Editing a nanobody against a Roadblock/LC7 family protein

The target is a Roadblock/LC7 family protein, or possibly one domain of it, from the TACK group of archaea. The site is mostly helical, drawing on stretches near both ends of the chain. The binder is a nanobody of 118 residues.

Target sequence: MSVTQNVNENEEKLLNMILGEIPSSRVAIICDHEGNILWNSIRDNTTSYLTVDETKESLKRSIESWEKRDVLSEKIGKGKYAIVAYDKIKRITVPLPNNHLLFVSLEGEEFGNIQNIMTIVNWVEENMPL

Starting binder: EVQLQESGGGLVQAGGSLRLSCAASGSDISSSIVGWYRQAPGKQREVVAVIFFRGFIDYVDSVKGRFTISRDNAKNTVYLQMNSLKPEDTAVYYCNVQPYSDPGGEEWGKGTLVTVSS

In silico complex, binder last:
């Protein structure tokens, strides 16, 4: 594991809370604004559908998309999350206050997991500053 | 509206134990984030232990292995078992309940003082 910047243990706790609290969560990742993976957690007995290189490319695309979304924030408010749903998984990204990006891969069709993720993120931001 | 009733604080010698209780009424804690926080004189309030609504538990590092948070959904009550107490644990301890569906419905207890003498 390459440590390229200051380690924030509250980000690791955030990932552990997401995987521990949300049974349908498969993979949780935090990356910096350049797409470098800082933290990742994978549910036991879960095989990743994507390679490391595919995952990094996807994170970079998400960062670029969020940069474009932020242009609209003055008119429609701060972006909260984005979801891309595939037949097998949903991929959710959440901008974090420290200019990092949270990524979560979910199974199933249940939409309540988005609210659960955001509840956990908001709780961590309030109680364990990132 | 959630109402919280705390009990169990007091004076204890270092190495001793206390059990804090927080009885909630007005809403079901099984669908809430519940936790214990503490505030020592001159310091900011910090989270000590938390249970998320599906049962994930976490602790601040300084109390791991010594404190245990639990809840009894049937009694709508949250507990903090505090073992191997240290003078550094001296603080006012607060119970907090944050409903999952209404984060603005967060409620705090009034606090209970725990004093650990050397």

All structures and outcomes here come from computer prediction, not measurement, and real binding may differ. Residues are numbered sequentially along each chain, not by an antibody scheme. Each variant is made by editing the best binder so far, called the reference.

Problem: In CDR2, D58 forms a salt bridge with target K13 and rests against target M17, while Y59 makes a backbone hydrogen bond to K13. Is the D58S/Y59E variant predicted to bind more tightly than the starting design?

Solution: No, predicted binding is weaker. S58 only grazes target M17, W123 and M128, and E59 only grazes K13. Losing the polar links to K13 is a likely cause, though neither edit can be blamed alone.

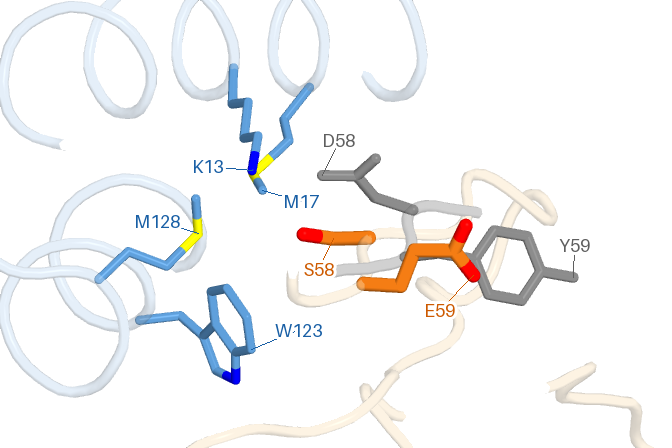
D58S/Y59E with target K13, M17, W123 and M128, showing old side chains in gray, new ones in orange and target residues in blue. Each close-up shows one of several predicted models, with close polar atoms joined by dashes; the discussion ignores those that don't recur across predictions.

Problem: S31 in CDR1 has no steady contact with the target. Where does S31G land relative to the reference?

Solution: About on par in the prediction, so the reference stays. Glycine makes no steady contact either, and a new backbone hydrogen bond from binder G55 to target E21 brings no clear benefit.

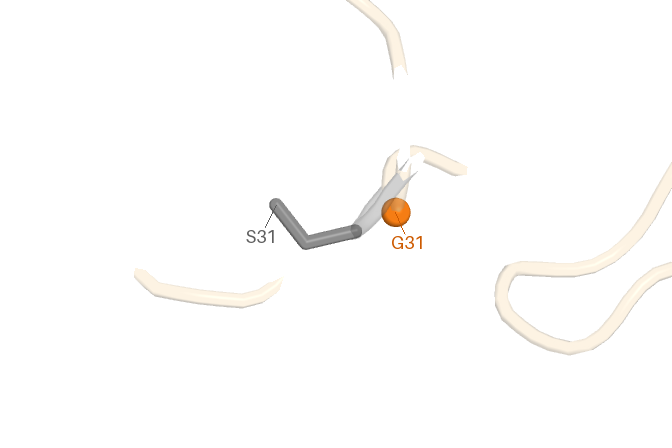
S31G, with no target residue close enough to draw.

Problem: Q98 in CDR3 just brushes target W123. What is the net effect of Q98E on binding?

Solution: A predicted net loss. E98 brushes W123 as before, but binder E106 now sits close to target E126. Extra negative charge near an acidic part of the target may be the cost.

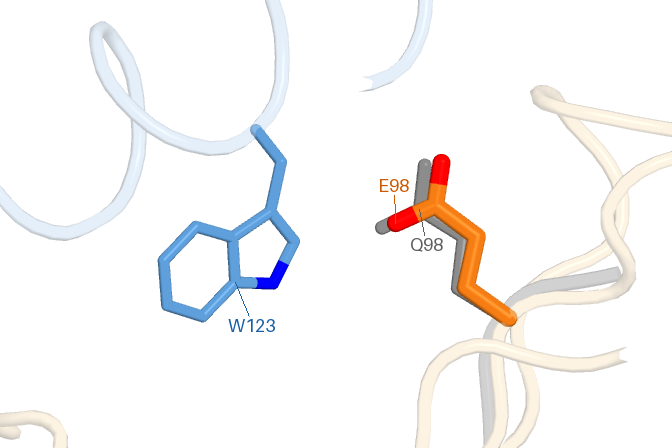
Q98E with target W123.

Problem: F53 in CDR2 lies against target N116 and hydrogen bonds to target E21 through its backbone. Would F53G be expected to raise or lower binding?

Solution: Raise it, most likely, and this variant becomes the reference. G53 gives up N116 but keeps the backbone bond, and binder G55 and Y100 gain hydrogen bonds to E21. Although binder F56 and D58 shed some packing, removing the ring may let the loop settle better around the glutamate.

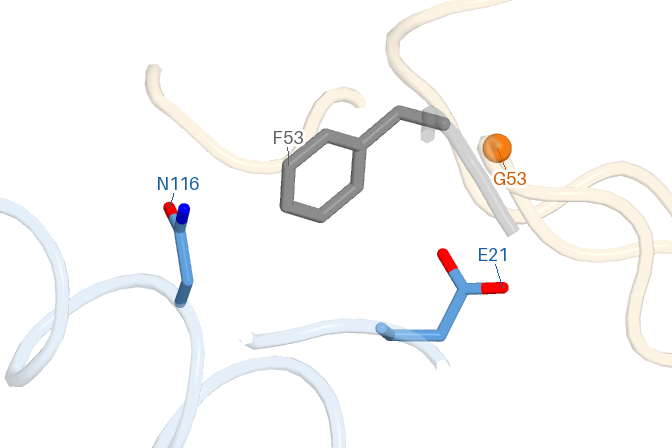
F53G with target E21 and N116.

Problem: I33 in CDR1 sits against target T119 and W123. Is I33V a neutral change?

Solution: No, it is predicted to be detrimental. V33 keeps W123 but loses T119, and binder Y100 loses touch with target I120. Valine is one carbon smaller and probably fills this space less well.

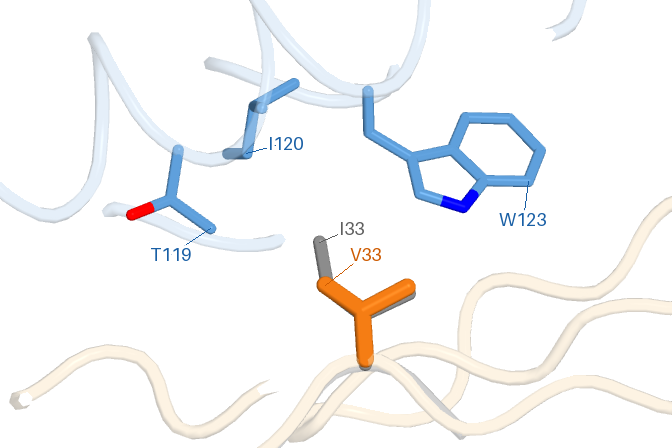
I33V with target T119, I120 and W123.

Problem: Consider F56K/P103S. F56 in CDR2 leans on target M17, and P103 in CDR3 on target Q115. Does the pair raise, lower or preserve binding?

Solution: It lowers predicted binding. K56 still reaches M17, but S103 has no steady contact. Binder G55 also loses its bond to target E21, and binder Y37 its packing with target N127. These losses may explain the drop, but cannot be assigned to either edit.

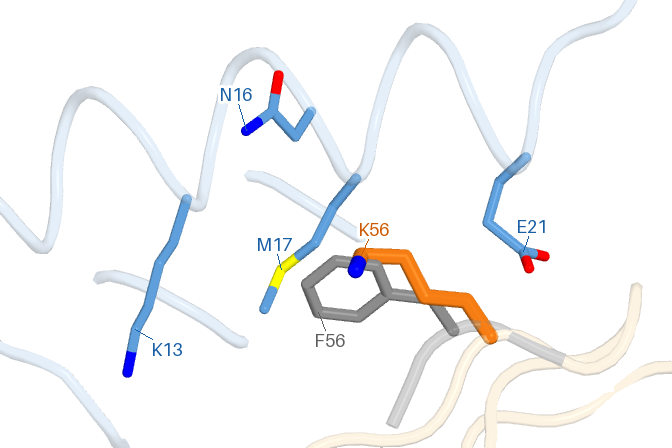
F56K with target K13, N16, M17 and E21.

Problem: S32 in CDR1 makes no steady target contact, and F56 meets target M17. Does the S32Y/F56Y variant bind more tightly than the reference?

Solution: Yes, it is predicted to, and both edits are carried forward. Y56 spreads across target N16, M17 and E21 and makes a backbone hydrogen bond to E21, while Y32 stays off the interface. The contacts point to position 56, but an indirect effect of Y32 is also possible.

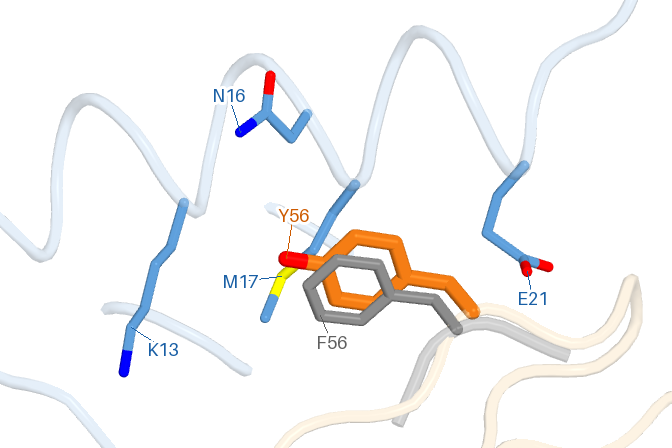
F56Y with target K13, N16, M17 and E21.

Problem: Y56 now covers target N16, M17 and E21, with its backbone bonded to E21. Where does Y56I land relative to the reference?

Solution: Roughly level in predicted binding, so tyrosine stays. I56 trades target N16 for G20 and keeps M17, E21 and the backbone bond, while binder D58 regains M17. An aromatic ring seems unnecessary here.

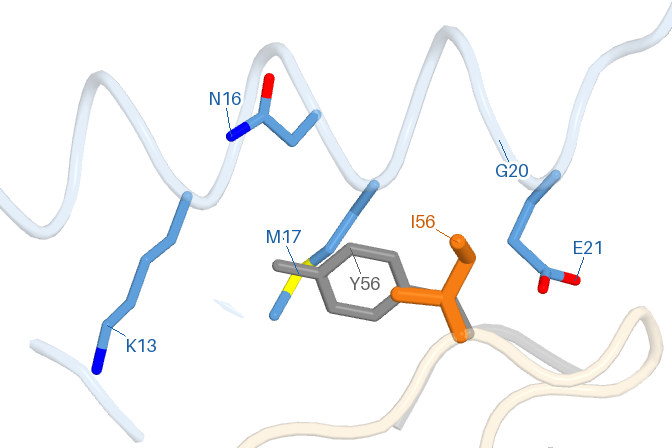
Y56I with target K13, N16, M17, G20 and E21.

Problem: V50 in CDR2 presses against target W123. What is the net effect of V50D?

Solution: A large predicted loss. The variant cannot be placed on the target with confidence, so its contacts are unknown. Burying a carboxylate against tryptophan would strip it of water without supplying a charged partner, a plausible reason for the result.

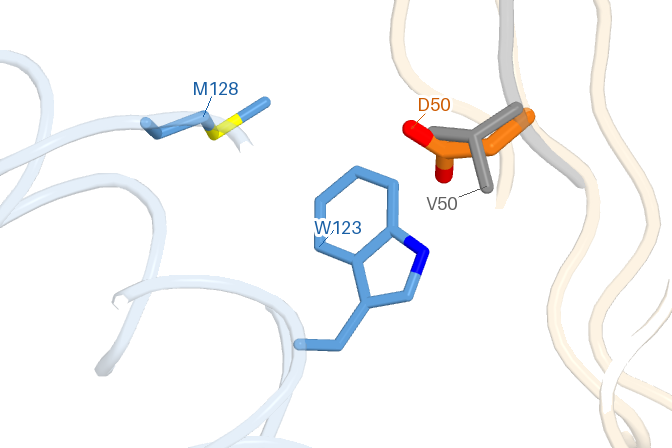
V50D with target W123 and M128.

Problem: In the current reference, I33 rests on target W123. Would I33T be expected to raise or lower binding?

Solution: Lower it, most likely. T33 makes only glancing contact with target T119 and W123. Binder R54 shifts from target P23 to a salt bridge with E110 and a hydrogen bond with N113, while binder Y100 loses its backbone bond to T119. As with valine, a smaller side chain seems a poorer fit, and this one is also polar.

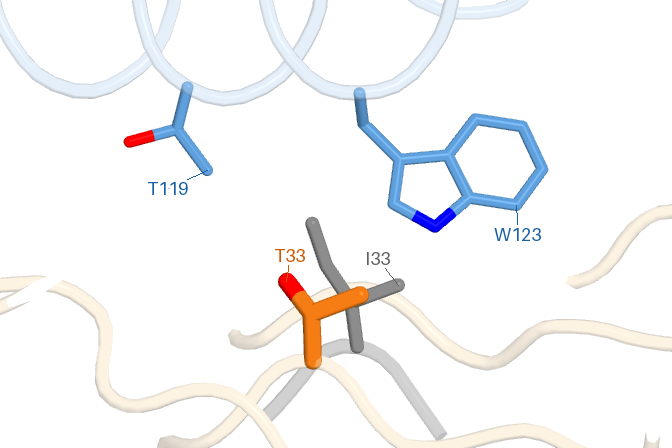
I33T with target T119 and W123.

Problem: R54 in CDR2 lies along target E21 and P23, with a backbone hydrogen bond to E21. Is R54I a neutral change?

Solution: No, it is predicted to be strongly detrimental. I54 keeps the same contacts, so they do not explain the drop. Arginine's positive charge may suit the acidic surroundings, or a branched side chain may strain the turn.

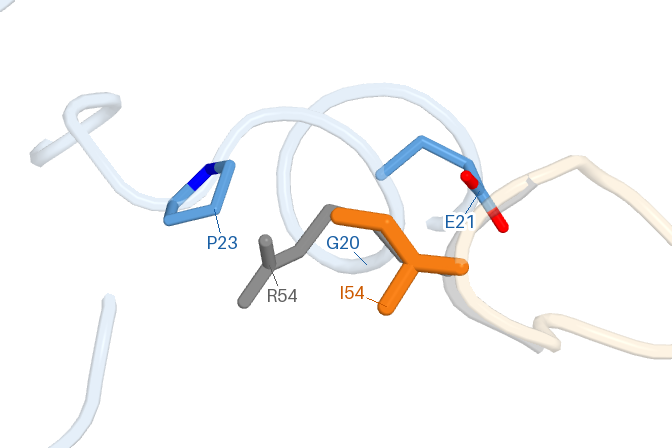
R54I with target G20, E21 and P23.

Problem: Consider S101T in CDR3, where the serine only skims target Q115. Does it raise, lower or preserve binding?

Solution: It roughly preserves predicted binding and is not kept. T101 gains a backbone hydrogen bond to Q115, but at the edge of the site such a bond may be worth little more than one to water.

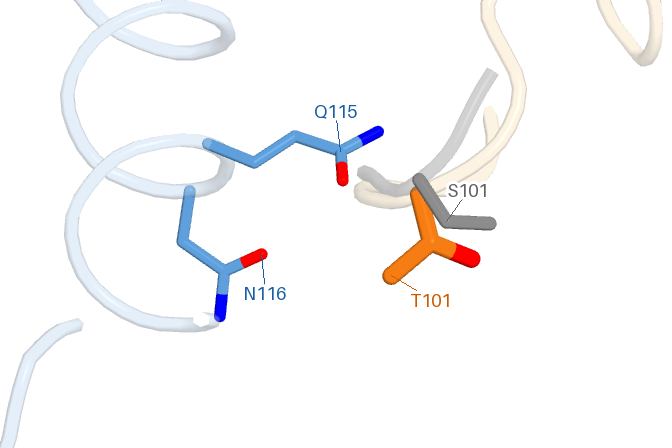
S101T with target Q115 and N116.

Problem: F52 in CDR2 nestles among target M17, E21, I120 and W123, and the G53 backbone bonds to E21. Does the F52I/G53T variant bind more tightly than the reference?

Solution: No, predicted binding is much weaker. I52 keeps M17 and E21 but no longer reaches I120 or W123. T53 retains its backbone bond, while binder G55 and Y56 lose theirs to E21. Both the missing ring and renewed bulk at 53 could contribute, and this variant cannot separate them.

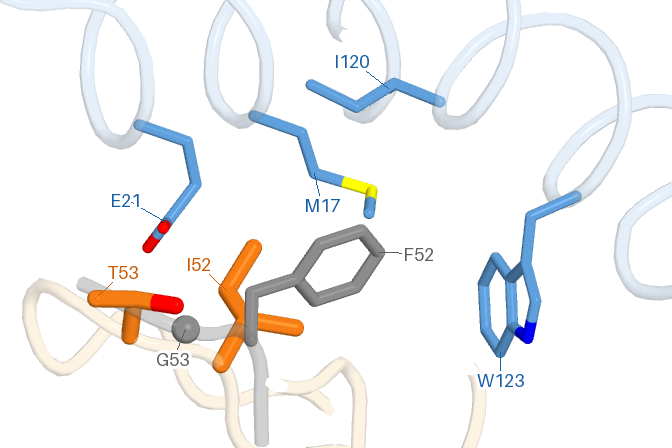
F52I/G53T with target M17, E21, I120 and W123.

Problem: Y56 still lies across target N16, M17 and E21, bonding to E21 through its backbone. Where does Y56T land relative to the reference?

Solution: Above it in the prediction, making this the new reference. T56 lets go of N16 and M17 but keeps the backbone bond and adds a side-chain hydrogen bond to E21. Binder D58 picks up M17, and binder Y59 regains its backbone bond to target K13. Since the similarly branched isoleucine only matched tyrosine, a hydroxyl close to the backbone is probably what helps.

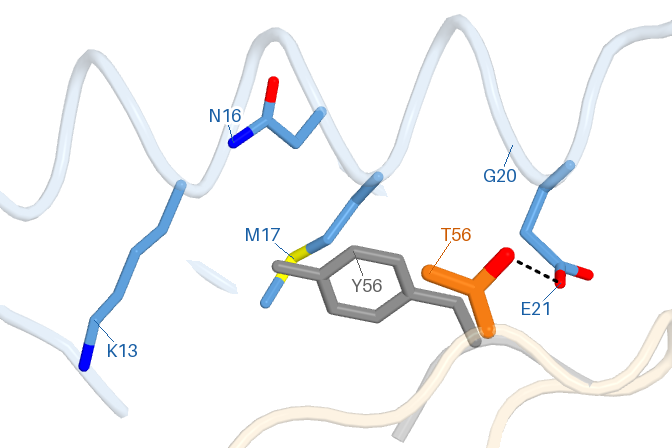
Y56T with target K13, N16, M17, G20 and E21.

Problem: T56 holds target E21 through backbone and side chain, while G104 in CDR3 has no steady target contact. What is the net effect of T56Y/G104S?

Solution: A net loss in predicted binding. Y56 recovers target N16 and M17 but lacks the side-chain bond to E21, and binder D58 slips off M17. S104 stays clear of the target. This agrees with the earlier preference for threonine, though G104S may also play a part.

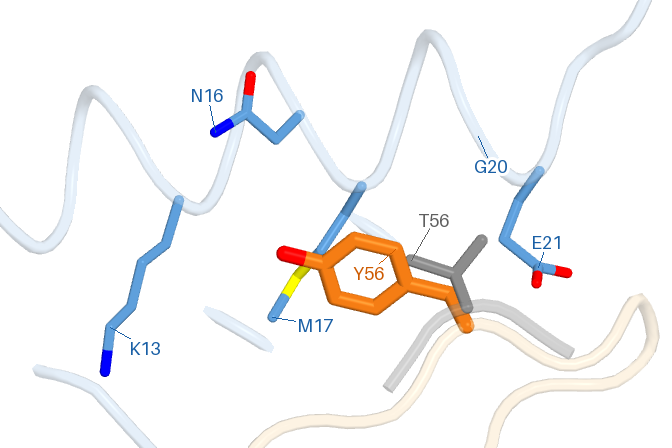
T56Y with target K13, N16, M17, G20 and E21.

The best design overall carries S32Y/F53G/F56T. It is predicted to bind far better than the starting design, and its interface is modelled with confidence.

Final binder: EVQLQESGGGLVQAGGSLRLSCAASGSDISSYIVGWYRQAPGKQREVVAVIFGRGTIDYVDSVKGRFTISRDNAKNTVYLQMNSLKPEDTAVYYCNVQPYSDPGGEEWGKGTLVTVSS

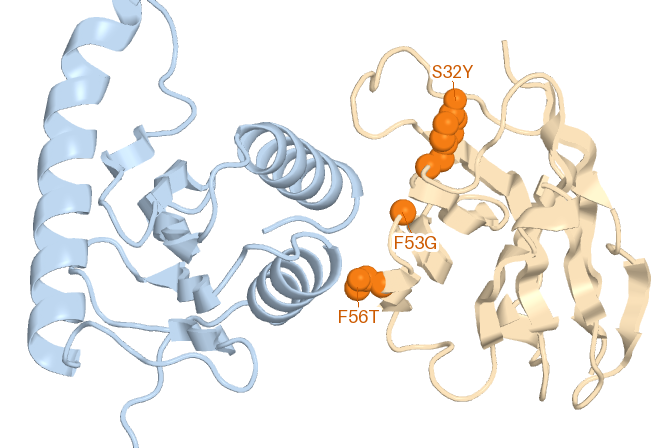
The final complex, with the target in pale blue, the binder in pale orange and side chains that differ from the start as orange spheres.

The predictions favor a binder that surrounds target E21 with hydrogen bonds and covers target W123 with nonpolar side chains. For E21, that means the backbone of binder residues 53 to 56, preferably with glycine at 53 and threonine at 56, helped by Y100. Arginine is strongly preferred to isoleucine at 54, for reasons that remain unclear. Around W123, the binder uses I33, V47, V50 and F52, whose ring also reaches target M17 and I120. At the edges, binder D58 and D61 pair with target K13 and binder Y37 hydrogen bonds to target N127, though none of these was edited alone.

The predictions disfavor a charge at binder position 50, a smaller side chain at 33 and an acid at 98. They also count against the paired edits that strip the K13 links or replace F52 and G53. Extra contacts do not guarantee a predicted gain: what this target seems to favor is snug packing at W123 and a loop fitted closely to E21.